# Shaping a minibinder against a rhodanese-like domain

A site built from helices and loops, with charged, polar and nonpolar groups side by side, poses a problem of chemical matching: a binder must cover nonpolar surface without stranding polar atoms away from water. Here the target was a rhodanese-like domain-containing protein from unclassified Desulfurococcaceae, and the binder was a 75-residue minibinder.

Target sequence: MPVSFEEVDYKKVLELLKQGAVIIDVREPKSYAKEHISGAINIPASEIEKRVTELPANKPLIVYCSSHTCTASLAAAKKLTELGRKDVYRFVGGLLEWKTAGLPTESSA

Starting binder: SYEDELGENYPDRDVRAFRRFLRRRRGEFGIEVPEFEDFVRRWRRASRAERRELAEEYELVFDVFVTFRRIRRAQ

In silico complex, binder last:
């Protein structure tokens, strides 16, 4: 069976956010606290399965991590798809691409 | 791709654009302008094998610069 998630760049992320997508930072809490995409919530990739019920059932989900070399977002996207989520998007370039494009970030620290 | 970048000599236009980007965004990426300029100077003199070593040595600079160029070309 094919894996049902789409890999996207920052331009598609912007479109999805306008449609009400939830953007999820799948890095560890310390990294998230230091800097994350504005509006992102934090669910570490290893916690996706136990915390999927915290997510809206019928909104697109965008997962990201540090950069295109970070595989945590791939693992998170695969897990969400395995759990039955249909509108899953992996933002491949992650925080690095977002910042390079000049888009807003937040800090919780 | 990584291998495609090993053949790039990076035109002066891109080097100048990224220098301006770093100055406007100082501290944001943890890259100093002299560090980037040292990378470019060494890269332009390097063989393909030496460039593989430079990409590892200057990993952050290389990653951010390549990402910057990709975004500019897509616009």

All structures and binding effects were computed from predicted interfaces, and none was measured. Each candidate was made from the best binder so far, the parent sequence, and compared with it. The starting binder had no reliably modelled position on the target.

## 1. p.Arg25Leu

The first mutation replaced an arginine in the binder's second helix, whose contacts could not be assigned, with leucine. The candidate was predicted to bind worse and was set aside. Its placement was also uncertain, so no contact explained the decline.

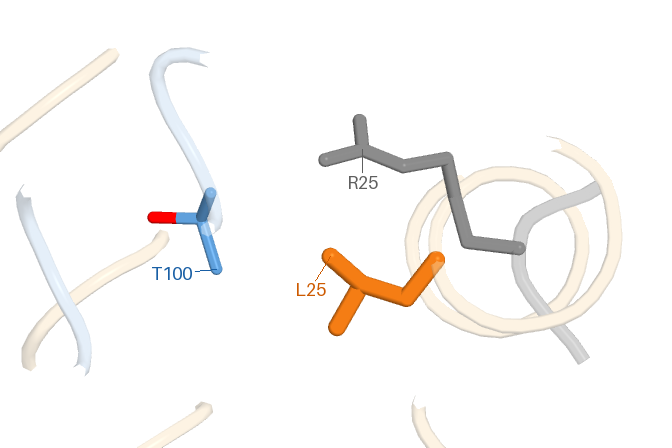
The p.Arg25Leu site near target Thr100, with the old binder laid onto the new pose, shows the old side chain in gray, the new in orange and the target in blue. In every panel, a dashed line is a polar contact in that particular model; the text follows the consensus of the predictions, so the two can differ.

## 2. p.Thr67Trp

Binder Thr67, in the fifth helix and likewise without known partners, became a bulky tryptophan. Predicted binding was worse, and threonine stayed. The model still found no convincing arrangement, leaving the cause unknown.

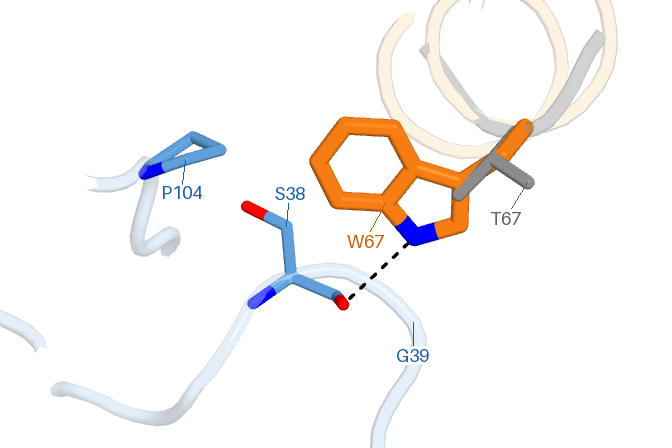
With the old binder laid onto the new pose, p.Thr67Trp is shown with target Ser38, Gly39 and Pro104.

## 3. p.Ile71Val

One turn further along, binder Ile71, also without assignable contacts, was shortened by one carbon. This candidate was predicted to bind better and became the parent sequence. A defined pose emerged, with Val71 against target Tyr10, Glu97, Thr100 and Ala101. The smaller nonpolar branch may have let the helix settle where isoleucine fitted less easily.

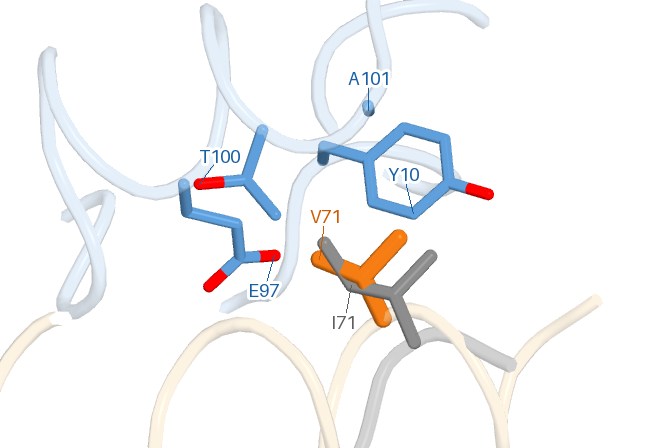
The p.Ile71Val site is shown with target Tyr10, Glu97, Thr100 and Ala101.

## 4. p.Ala74Leu

Ala74, near the binder's C terminus, made a backbone hydrogen bond to target Lys11. With leucine there, the binder was predicted to bind far better, and the mutation was kept. The bond survived, and the longer side chain now lay against target Asp9 and Tyr10. Leucine probably covered surface, including part of the tyrosine, that a methyl group could not reach.

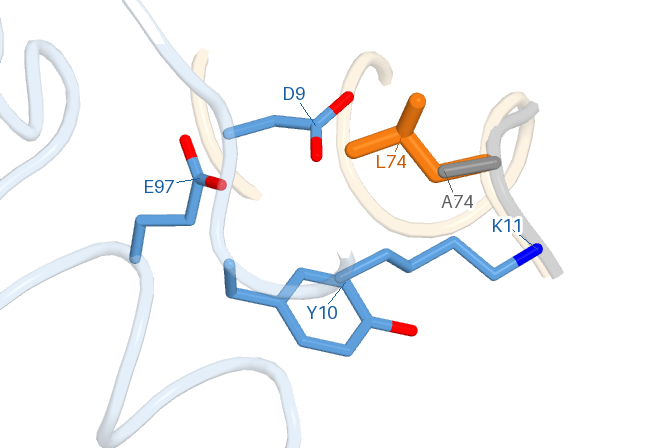
The p.Ala74Leu site is shown with target Asp9, Tyr10, Lys11 and Glu97.

## 5. p.Ile31Val/p.Val64His

Binder Ile31 lay in a loop with no lasting target contact, while Val64, in the fifth helix, touched target Leu96. The double mutant was predicted to bind better and became the parent sequence.

Val31 stayed clear of the target, and His64 still met Leu96. Elsewhere, binder Asp63 gained a hydrogen bond to target His68, and binder Thr67 lost contact with target Thr100. The histidine ring may have adjusted how the helix sat, but neither mutation was tested alone, so neither could be credited.

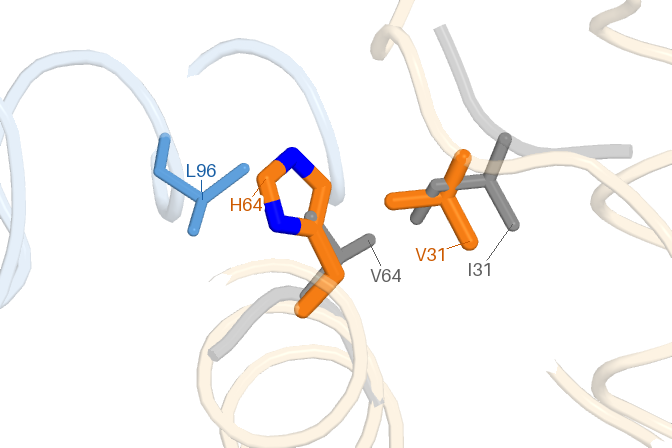
The p.Ile31Val/p.Val64His mutations are shown with target Leu96.

## 6. p.His64Trp

The binder's new histidine, resting against target Leu96, was enlarged to tryptophan. Much worse binding was predicted, so histidine remained. Trp64 still touched Leu96, and the contacts offered no clear explanation. A position that accommodated valine and histidine may have lacked room for two fused rings.

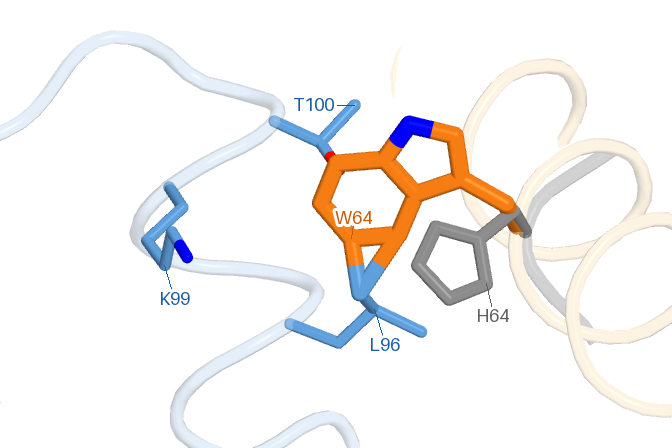
The p.His64Trp site is shown with target Leu96, Lys99 and Thr100.

## 7. p.Phe68Gln/p.Leu74Gln

Two nonpolar residues of the fifth helix became glutamine. Binder Phe68 had touched target Thr100, and Leu74 had covered target Asp9 and Tyr10 while bonding to Lys11 through its backbone. The pair was predicted to bind far worse and was discarded. The pose was no longer reliable. Polar amides were plausibly poor substitutes for nonpolar packing, although the two effects could not be separated.

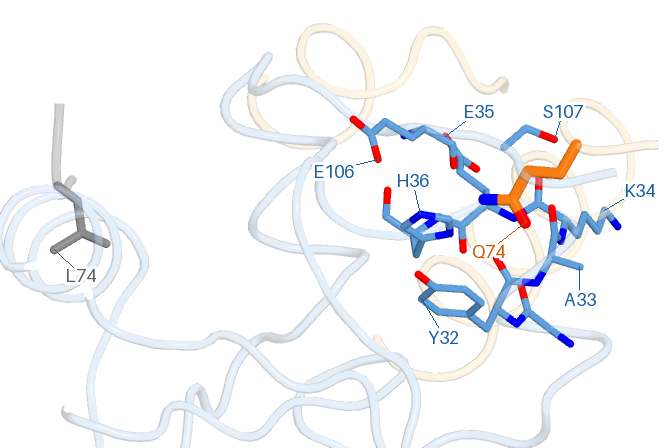
With the variant laid onto the earlier design's pose, p.Leu74Gln is shown with target Ser31 to His36, Glu106 and Ser107.

## 8. p.Asp63Asn

Binder Asp63, which hydrogen-bonded to Ser67 and His68 in a target loop, became its neutral counterpart. The candidate was predicted to bind about as well, and the parent sequence stood. Asn63 rested against His68 without either bond. Those bonds apparently contributed little overall, perhaps because water could satisfy the same groups.

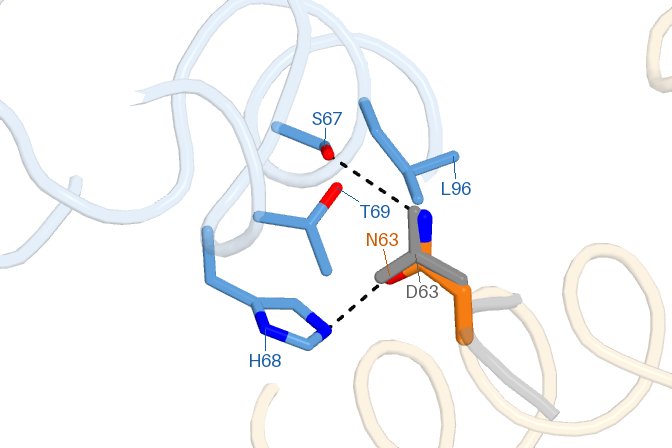
The p.Asp63Asn site is shown with target Ser67, His68, Thr69 and Leu96.

## 9. p.Arg13Glu

This mutation reversed the charge of Arg13, a residue of the binder's second helix with no persistent target contact. The candidate was predicted to bind much worse and was dropped. Glu13 had no steady partner either, so direct contacts did not account for the loss. An effect on the binder's fold or on longer-range electrostatics was possible.

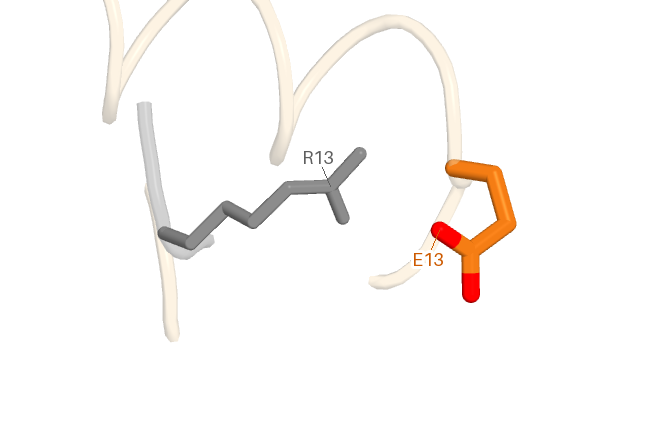
With the old binder laid onto the new pose, p.Arg13Glu has no target residue close enough to draw.

## 10. p.Ala49Arg

Ala49, in the binder's fourth helix and off the interface, became arginine. Predicted binding was essentially unchanged, and the mutation was not retained. Arg49 also made no lasting target contact, and its charge probably remained in solvent.

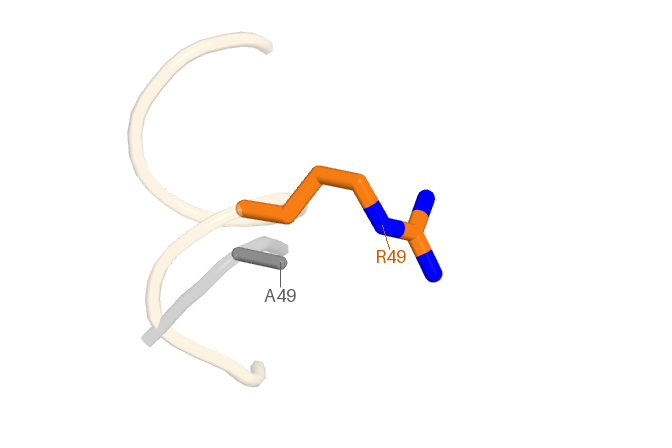
The p.Ala49Arg site is shown with no target residue in range.

## 11. p.Glu28Met/p.Val66Lys

Glu28, in a binder loop, made a backbone hydrogen bond to target Lys99, and Val66, in the fifth helix, touched target His68. Their joint replacement was predicted to bind far worse, and both original residues stayed.

Met28 only grazed Lys99, while Lys66 kept contact with His68. Binder Asp63 lost both hydrogen bonds, and binder Thr67 regained target Thr100. Removing an acid near a lysine, or adding a positive charge beside a histidine, could have shifted the fit, but neither mutation was isolated.

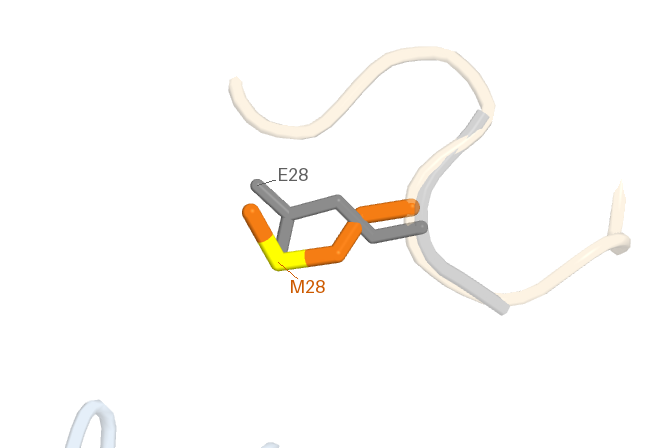
The p.Glu28Met site is shown with no target residue near enough to include.

## 12. p.Phe29Val/p.Phe68Arg

Binder Phe29 reached from a loop to target Leu96, Lys99 and Thr100, and binder Phe68 also met Thr100. With valine and arginine in their places, the candidate was predicted to bind far worse and was rejected. The model could no longer place it dependably. Losing both rings probably stripped away much of the nonpolar cover around Thr100.

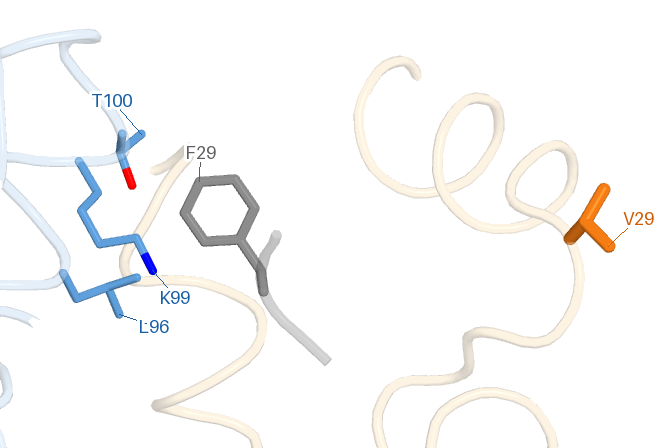
With the variant laid onto the earlier design's pose, p.Phe29Val is shown with target Leu96, Lys99 and Thr100.

## 13. p.Phe29Val

Next, the ring spanning target Leu96, Lys99 and Thr100 was replaced by valine alone. The prediction was for far worse binding, so phenylalanine stayed. Val29 kept no steady target contact, although binder Asp63 gained packing and a hydrogen bond with target Thr69. Valine was apparently too short to reach the patch. This mutation thus sufficed for a large loss, leaving the separate effect of p.Phe68Arg unresolved.

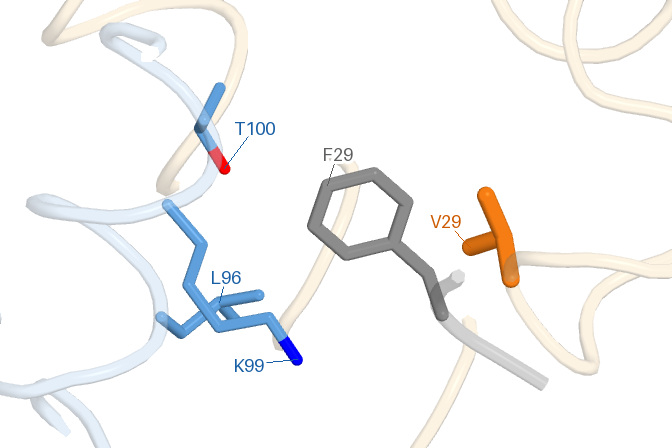
The single p.Phe29Val mutation is shown with target Leu96, Lys99 and Thr100.

## 14. p.Val71Thr

In the current parent sequence, binder Val71 sat against target Thr100 and Ala101. Threonine, which exchanged one methyl for a hydroxyl, was predicted to bind much worse and was not adopted. It touched the same two residues but gained no hydrogen bond to the target. Since the shapes were so similar, the likely cost was burying an unpartnered polar group.

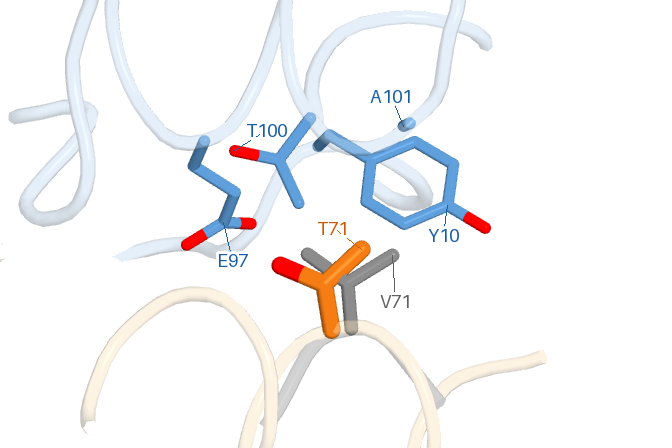
The p.Val71Thr site is shown with target Tyr10, Glu97, Thr100 and Ala101.

## 15. p.Glu37Asp/p.Asp63Asn

Binder Glu37, in the third helix, had no regular target partner, whereas Asp63 bonded to target Ser67 and His68. Mutating both left predicted binding about the same, and the parent sequence was retained. Asp37 stayed off the interface, Asn63 leaned on His68, and binder Thr67 gained a hydrogen bond to that histidine. The loop again seemed to accept alternative polar arrangements.

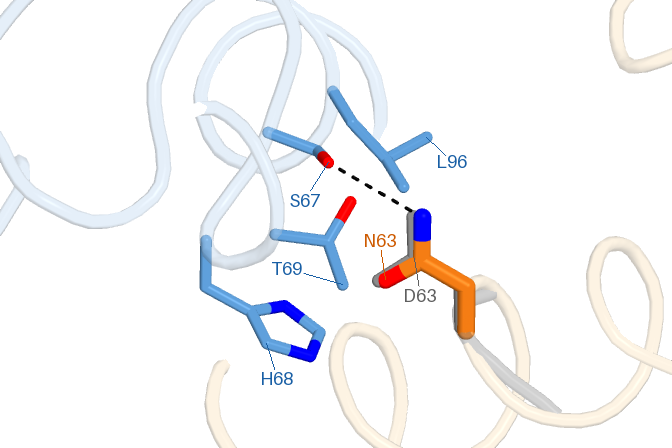
The p.Asp63Asn site is shown with target Ser67, His68, Thr69 and Leu96.

## 16. p.Phe29Tyr

A hydroxyl was added to binder Phe29, the ring lying across target Leu96, Lys99 and Thr100. This candidate was predicted to bind worse and was set aside. Tyr29 kept its packing with Leu96 and Thr100 and hydrogen-bonded to Thr100, including its backbone, but lost Lys99. The new bonds may not have repaid the lost packing and the cost of taking the hydroxyl out of water.

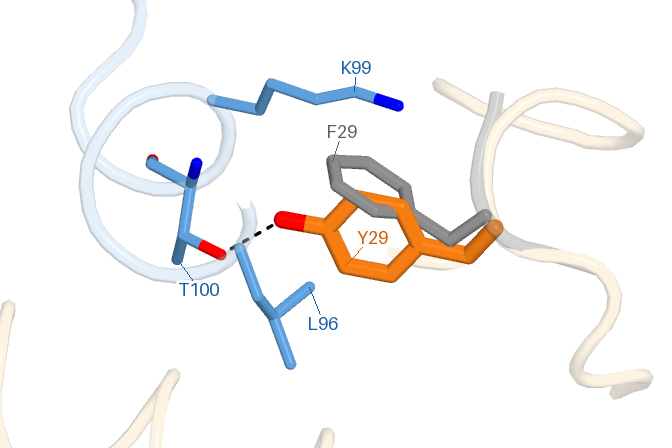
The p.Phe29Tyr site is shown with target Leu96, Lys99 and Thr100.

## 17. p.Arg25Ser

Binder Arg25, by now modelled with a hydrogen bond to the backbone of target Lys99, was shortened to serine. Predicted binding became far worse, and arginine was kept. Ser25 made no steady target contact, and binder Phe21 and Phe68 both lost target Thr100. The long hydrogen-bond donor probably helped hold those rings in place, a role that leucine could not have filled either.

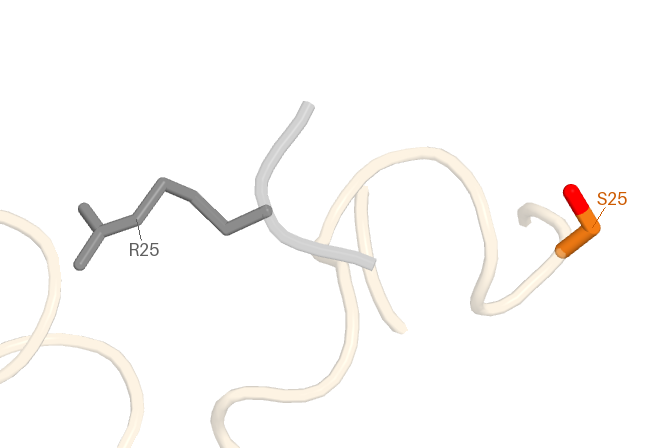
With the old binder laid onto the new pose, p.Arg25Ser has no target residue within drawing range.

## 18. p.Leu74Asp

Binder Leu74, which covered target Asp9 and Tyr10 and made a backbone bond to Lys11, became aspartate. The candidate was predicted to bind far worse and was discarded. The backbone bond persisted, but the packing vanished and the new carboxylate lay close to Asp9. Binder Asp63 also lost its bond to target His68. Charge repulsion probably compounded the loss of nonpolar cover.

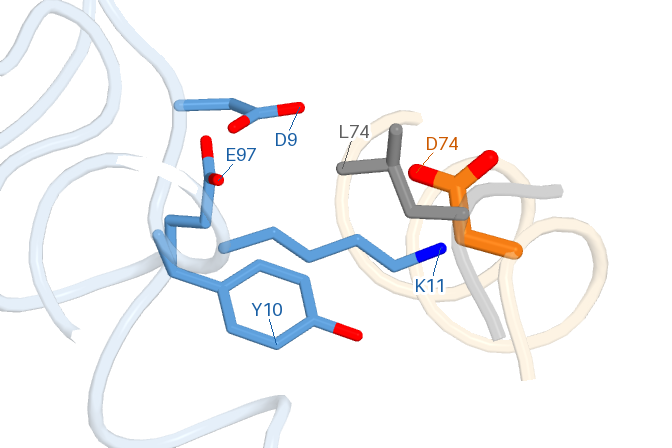
The p.Leu74Asp site is shown with target Asp9, Tyr10, Lys11 and Glu97.

## What the predictions favored

The best design was candidate 5, carrying p.Ile31Val/p.Val64His/p.Ile71Val/p.Ala74Leu. It had a confidently modelled interface and was predicted to bind far better than the starting binder.

Final binder: SYEDELGENYPDRDVRAFRRFLRRRRGEFGVEVPEFEDFVRRWRRASRAERRELAEEYELVFDHFVTFRRVRRLQ

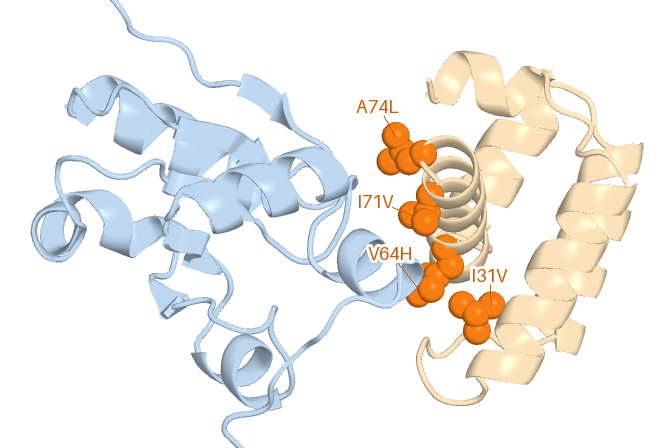
The final complex shows the target in pale blue, the binder in pale orange and the side chains that differ from the start as orange spheres.

The predictions favored nonpolar cover over target Leu96, Thr100 and Ala101. This meant phenylalanine at binder position 29, supported by Phe21 and Phe68, a compact valine at 71, and a moderately sized residue such as histidine at 64. Leucine at 74 extended the cover to target Asp9 and Tyr10.

Among polar contacts, they favored arginine at binder position 25, reaching the backbone of target Lys99. Binder Glu28 also bonded to Lys99, and binder Arg70 formed a salt bridge with target Glu97, though neither was tested alone. Binder position 63 accepted aspartate or asparagine.

The changes to avoid, by these predictions, were a short side chain at binder position 25 or 29, a hydroxyl at 29 or 71, tryptophan at 64 or 67, charge reversal at 13, and an acid at 74 facing target Asp9.